The target is an HK97 gp10 family phage protein from unclassified Caudoviricetes.

Target sequence: MGIRARGLSSARRRLQGIADRVAGVTEEAINEFADDVVNHMKGVVPVDTGKLRDSIEKKSEGDAVTVGPRGVDYAEFVEYGTSRGPAQPYVRPTIQWARENGPKRIARRIEGAIDT

Starting minibinder sequence: MSSVIKFVLKKRGKKTYVLFFEETKKGKKVVYLWYIDIDINVGSKPVSVKGKTKEEIIEEAIEKAEKKDKPKLKLR

Structure prediction before any mutation:
Amino acid sequence: MGIRARGLSSARRRLQGIADRVAGVTEEAINEFADDVVNHMKGVVPVDTGKLRDSIEKKSEGDAVTVGPRGVDYAEFVEYGTSRGPAQPYVRPTIQWARENGPKRIARRIEGAIDT
Amino acid sequence: MSSVIKFVLKKRGKKTYVLFFEETKKGKKVVYLWYIDIDINVGSKPVSVKGKTKEEIIEEAIEKAEKKDKPKLKLR
């Protein structure tokens, strides 16, 4: 879709416009996917008091977006286990889910934003 | 690091790279690059890195991905 055959300068201008729009919507698509990651992680994390689950949040800083628990010192012990109990991973399964679902979800959001 | 999933966005020319970090079972760091180009192709490339700082890891991963996959798009 998209590139009409006119003069070469017109075709180049249209391609540049598409590229600029793709770059603009990509940041939004990643930020929205990070919300999906938060929801998935909250759905997987073991729940005792709810403190660990409630601490899972998205953080956006310029060129980075992070997802994970905040201010919970035992978060790593839940993920990897201790001598008293087995591992209850919540980050690693979420990483696998993100690998499997990220590219297609991001592509759909970008395509939807551009085609509309 | 092990409790946080991180996405880093870097714009390089007409591509946007999203770096996604994973640590393997043996402690090695694997960086996944998702890239979006003008044709809305989204790909993933695992790249092993040896960098010590976050910035070194990010730049190493992008450089390795660009060396393996040179864009050949010419608009003429």

All structures and effects on binding are computed, not measured, and reflect how a structure prediction model judges the interface.

What does the mutation V8L do in the binder's first strand?

Prediction: The variant scores level with the starting design, which remains the baseline. Val8 only grazes target Asp63 and Ala64, while the longer leucine rests against both. Elsewhere, binder Phe20 loses contact with target Ala98.

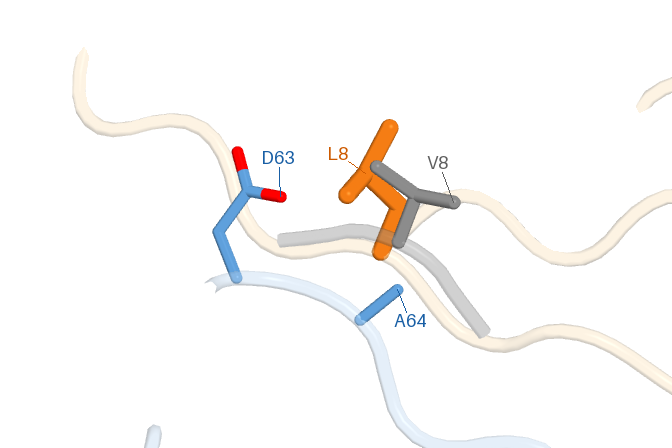
V8L, with the old side chain in gray, the new one in orange, and target Asp63 and Ala64 in blue. Only one of the repeated predictions is pictured each time, with dashes for its possible hydrogen bonds; the discussion ignores those that don't recur across predictions.

How do K10R in the first strand and Y32N in the third fare together?

Prediction: The pair is expected to enhance affinity and joins the baseline. Arg10 keeps lysine's salt bridge to target Asp63, and Asn32 hydrogen-bonds to target Arg99, where tyrosine offers packing. Either mutation could be responsible.

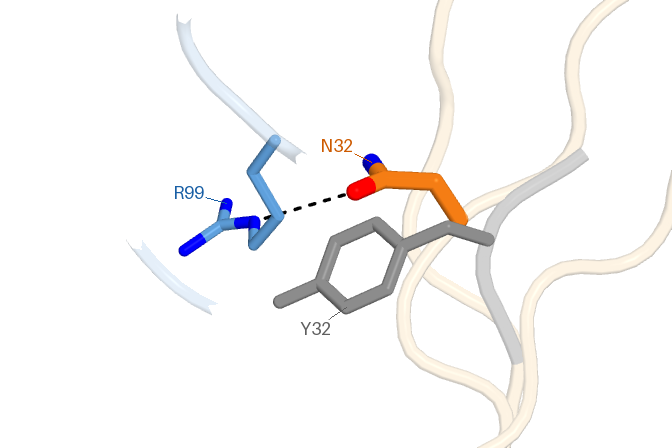
Y32N beside target Arg99.

What follows from F20V in the second strand?

Prediction: Predicted binding is stronger, and Val20 is kept. Phenylalanine touches target Ile95, Ala98 and Arg99, whereas valine has no lasting partner. However, binder Leu9 gains target Thr26, binder Trp34 gains target Ile30, and binder Lys11 forms a salt bridge with target Asp20. Removing the bulky ring may let the strands settle differently.

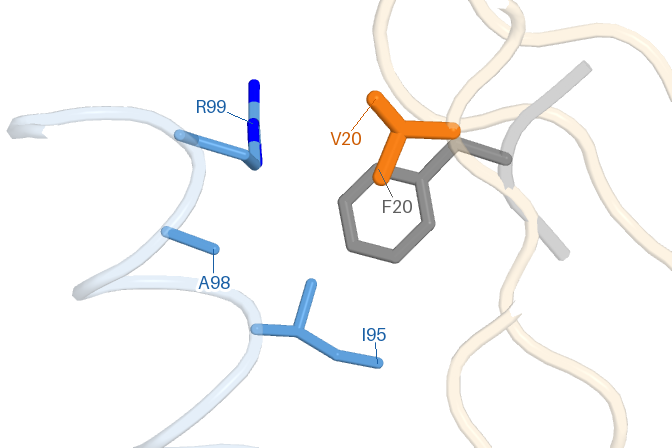
F20V with target Ile95, Ala98 and Arg99.

What happens with V4L in the first strand and I36N in the third?

Prediction: The variant scores far below the baseline and is dropped. In the baseline, Val4 meets target Thr66 and Gly68, and Ile36 meets target Val22 and Ile110. The variant cannot be placed reliably. Polar asparagine may suit that hydrophobic patch poorly, though leucine could also crowd its neighbors.

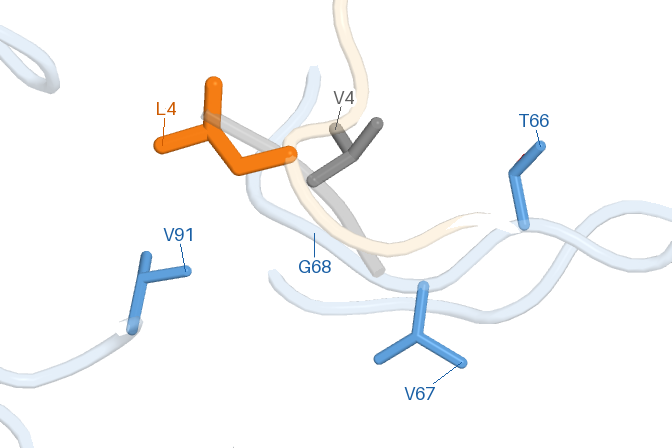
V4L near target Thr66, Val67, Gly68 and Val91.

How does the first strand respond to I5V and F7I?

Prediction: These mutations are predicted to destabilize the complex greatly, so the baseline stands. Ile5 lies against target Met41, Val91, Thr94 and Ile95, and Phe7 against target Ile30, Phe33 and Val37. Their backbones also hydrogen-bond to a target strand at Val67 and Val65. No dependable arrangement emerges for the variant, perhaps because smaller side chains underfill this largely hydrophobic surface.

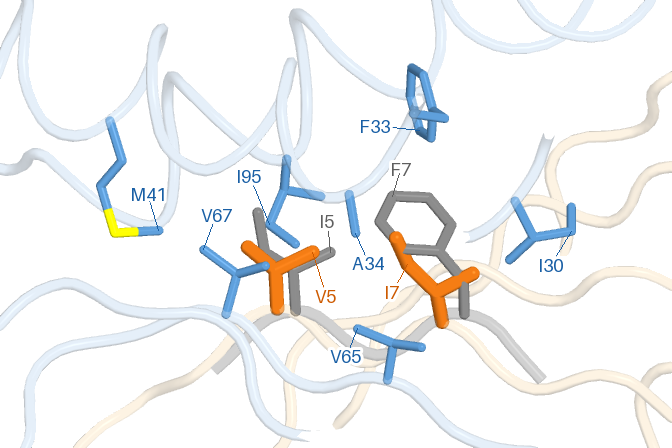
I5V and F7I among target Ile30, Phe33, Met41, Val65, Val67 and Ile95.

What does the reversal R10K do on its own?

Prediction: Predicted binding is weaker, so Arg10 stays. Both residues form a salt bridge with target Asp63, although with lysine, binder Ile36 loses target Val22. Arginine's broad guanidinium group may engage the carboxylate better, which suggests that K10R contributes to the earlier gain.

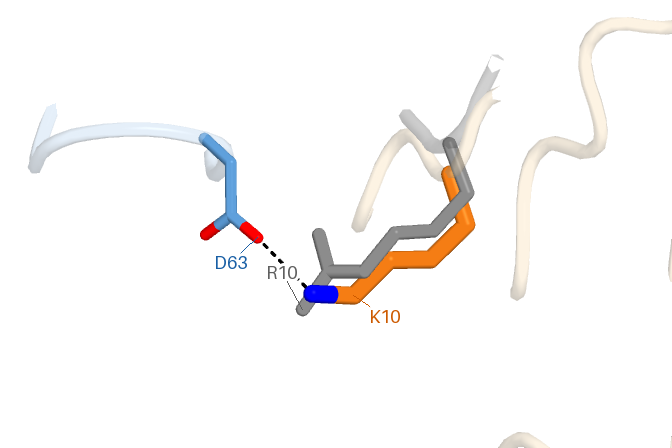
R10K opposite target Asp63.

What comes of D39E in a loop and K54E in the binder's helix?

Prediction: Expected affinity is essentially unchanged, and neither mutation is kept. Position 39 has no regular target contact with either side chain. Glu54 gives up lysine's salt bridge to target Asp63, so that bridge appears dispensable.

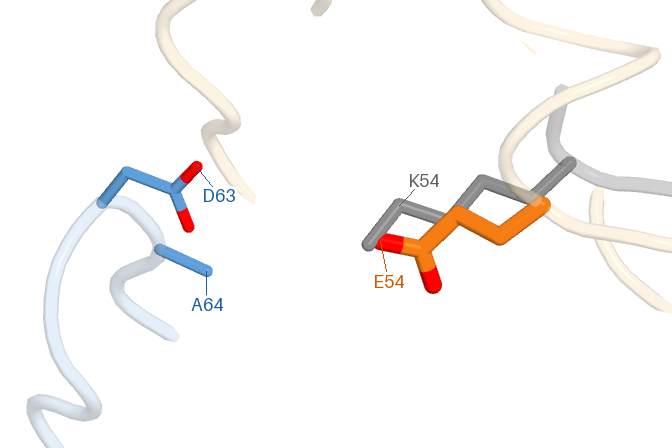
K54E with target Asp63 and Ala64.

How do K25L in a loop and V42R in the fourth strand compare with the baseline?

Prediction: The variant is far inferior by the score and is set aside. Baseline Lys25 touches target Glu76, and Val42 sits against target Pro103 and Ala107. The variant's position is uncertain. A long, charged arginine may fit that small nonpolar patch badly, and losing a positive charge near the glutamate could also matter.

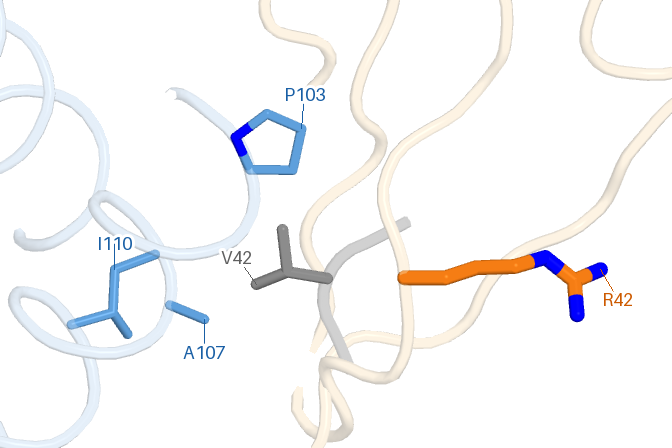
V42R, laid onto the earlier design's pose, with target Pro103, Ala107 and Ile110.

What is the effect of K6E with F7A in the first strand?

Prediction: The pair is expected to reduce affinity sharply, and the baseline holds. Lys6 normally lies along target Ala64 and Thr66, but the model finds no convincing placement for this variant. Alanine probably leaves a gap where the Phe7 ring meets target Ile30, Phe33 and Val37, though the charge reversal may share the blame.

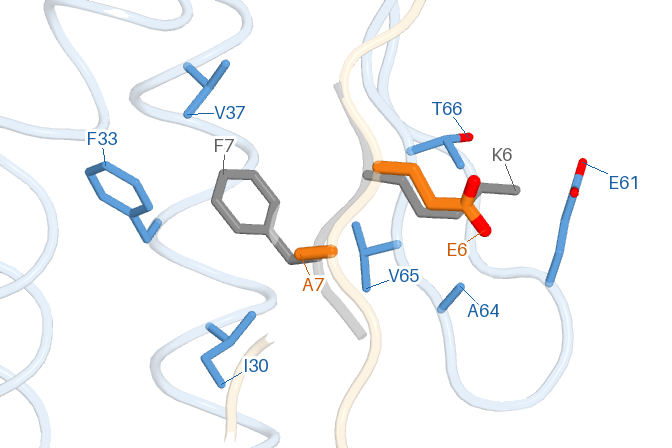
K6E and F7A with target Ile30, Phe33, Val37, Glu61, Ala64 and Thr66.

Where do I5L in the first strand and W34T in the third leave the design?

Prediction: It scores far below the baseline, and both mutations are discarded. Trp34 spans target Ile30, Phe33, Gly102, Pro103 and Ile106, an area that threonine is unlikely to cover. Leucine also changes the shape facing target Met41 and Ile95. The modelled complex is unreliable, and the two effects cannot be separated.

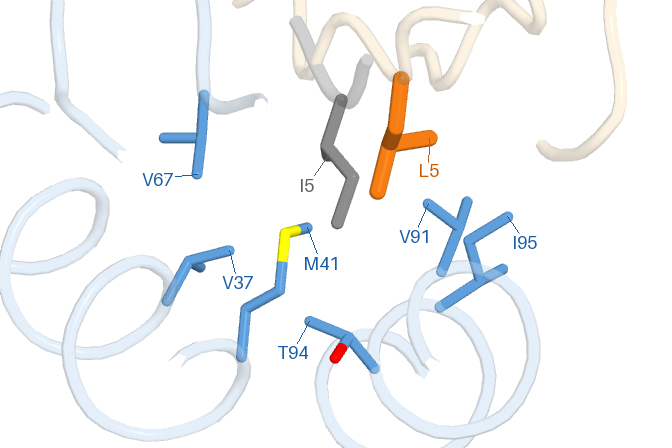
I5L among target Val37, Met41, Val67, Val91, Thr94 and Ile95.

What about I5M and N32F, on those same strands?

Prediction: This variant is superior by the score and becomes the baseline. Met5 keeps the backbone bond to target Val67 and contact with Ile95, but loses isoleucine's other partners. Phe32 reaches target Ile95 as well as Arg99, which Asn32 already touches. The added aromatic packing may help, but neither mutation is tested alone.

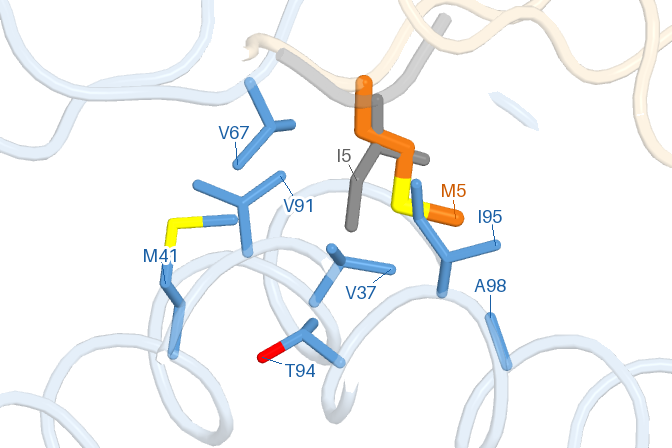
I5M with target Val37, Met41, Val67, Thr94 and Ile95.

What does S2H do in the binder's N-terminal loop?

Prediction: Predicted binding is about the same, so Ser2 remains. Serine skims target Pro69, Ala75 and Glu76. Histidine lies along target Pro69 through Val72 and hydrogen-bonds to the backbone of Gly71 and Val72. The contacts do not explain why this brings no gain.

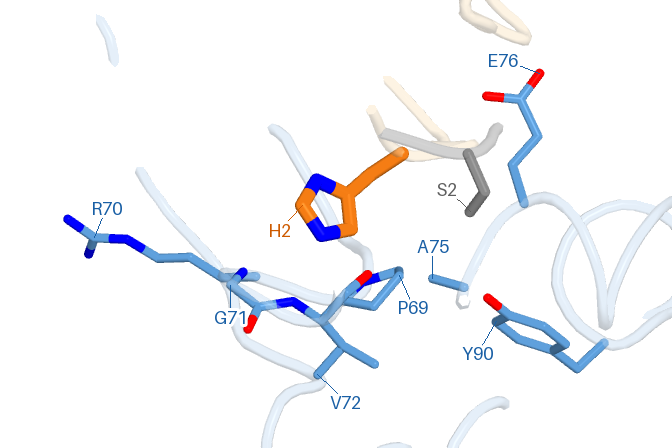
S2H beside target Pro69, Arg70, Gly71 and Val72.

How does the design fare with S3N and L9A in the first strand?

Prediction: The pair is predicted to stabilize the complex and is carried forward. Ser3 makes only glancing contact, whereas Asn3 hydrogen-bonds to target Glu79, Tyr90 and the Ala75 backbone. Binder Met5 also gains target Met41 and Thr94. Ala9 largely gives up leucine's packing against target Thr26 and Glu27. Asparagine's amide, both a donor and an acceptor, plausibly helps, though its share is not isolated.

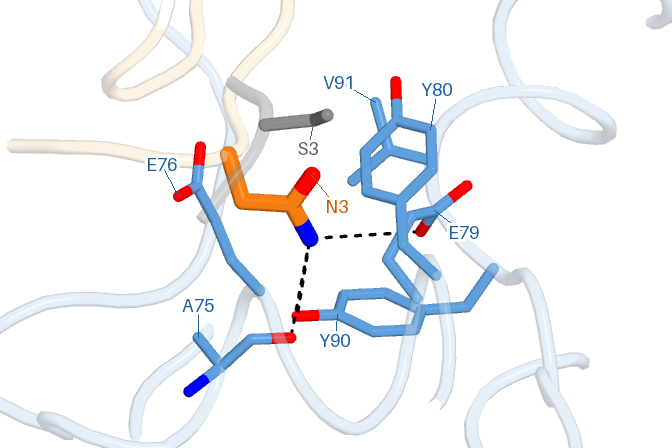
S3N among target Ala75, Glu76, Glu79, Tyr80, Tyr90 and Val91.

What results from F7V in the first strand and I40H in the fourth?

Prediction: Predicted binding is much weaker, and the baseline is retained. Val7 preserves the backbone bond to target Val65 but loses the ring's hydrophobic contacts. His40 keeps target Ile110 and trades Ala107 and Glu111 for Ile114. Backbone pairing may be insufficient without side-chain packing, although the more polar histidine could also be costly.

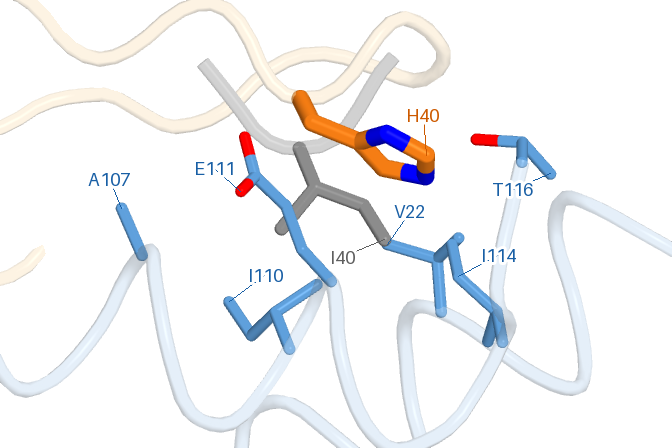
I40H near target Ala107, Ile110, Glu111 and Ile114.

How do F7L and R10K act together?

Prediction: The variant scores below the baseline and is not adopted. Leu7 touches target Ile30 and Val65 but misses Phe33 and Val37, while Lys10 maintains the salt bridge to target Asp63. Because R10K alone is already unfavorable, leucine's own cost is unclear.

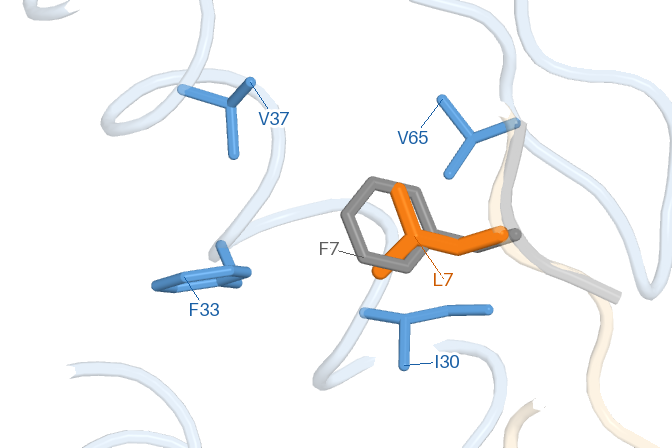
F7L with target Ile30, Phe33, Val37 and Val65.

What do K11E in the first strand and V18D in the second bring?

Prediction: They are expected to reduce affinity greatly, and neither is kept. Baseline Lys11 forms a salt bridge with target Asp20, and Val18 rests on target Ile30. The variant has no trustworthy docking position. Glu11 would likely repel the aspartate, while Asp18 would put a charge against a hydrophobic side chain.

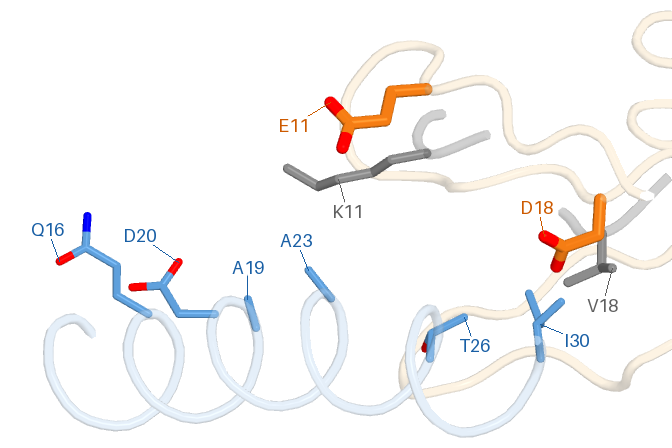
K11E and V18D with target Asp20, Ala23, Thr26 and Ile30.

The best design overall carries S3N, I5M, L9A, K10R, F20V and Y32F, the last by way of asparagine. It scores far above the start, and its interface is predicted with confidence.

Final sequence: MSNVMKFVARKRGKKTYVLVFEETKKGKKVVFLWYIDIDINVGSKPVSVKGKTKEEIIEEAIEKAEKKDKPKLKLR

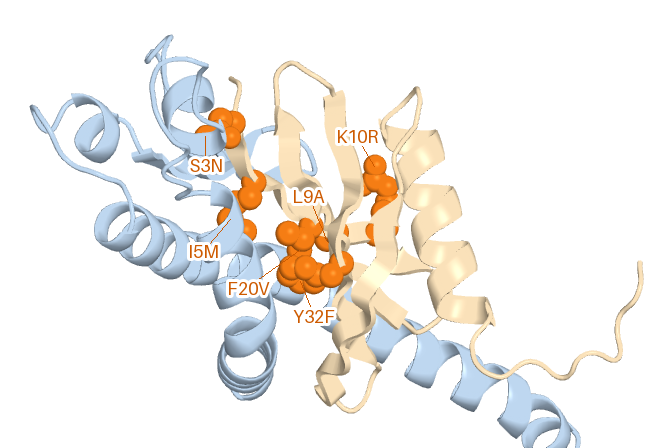
The final complex, with the target in pale blue, the binder in pale orange, and side chains that differ from the start as orange spheres.

The predictions favor a binder whose first strand pairs with the target backbone at Val65 and Val67 while hydrophobic side chains cover the neighboring helices. Binder Phe7 and Trp34 supply large rings for target Ile30 and Phe33, and binder Met5 and Phe32 meet target Ile95. Binder Val18, Ile36, Ile40 and Val42 extend this nonpolar face, while position 20 does better with valine than phenylalanine. Around it, the favored polar residues are Asn3 for target Glu79 and Tyr90, Arg10 rather than lysine for target Asp63, and Lys11 for target Asp20.

The predictions argue against shrinking binder positions 7 and 34, putting polar or charged groups on the nonpolar face, or placing an acid opposite target Asp20. These cautions all come from paired mutations, so each remains an inference.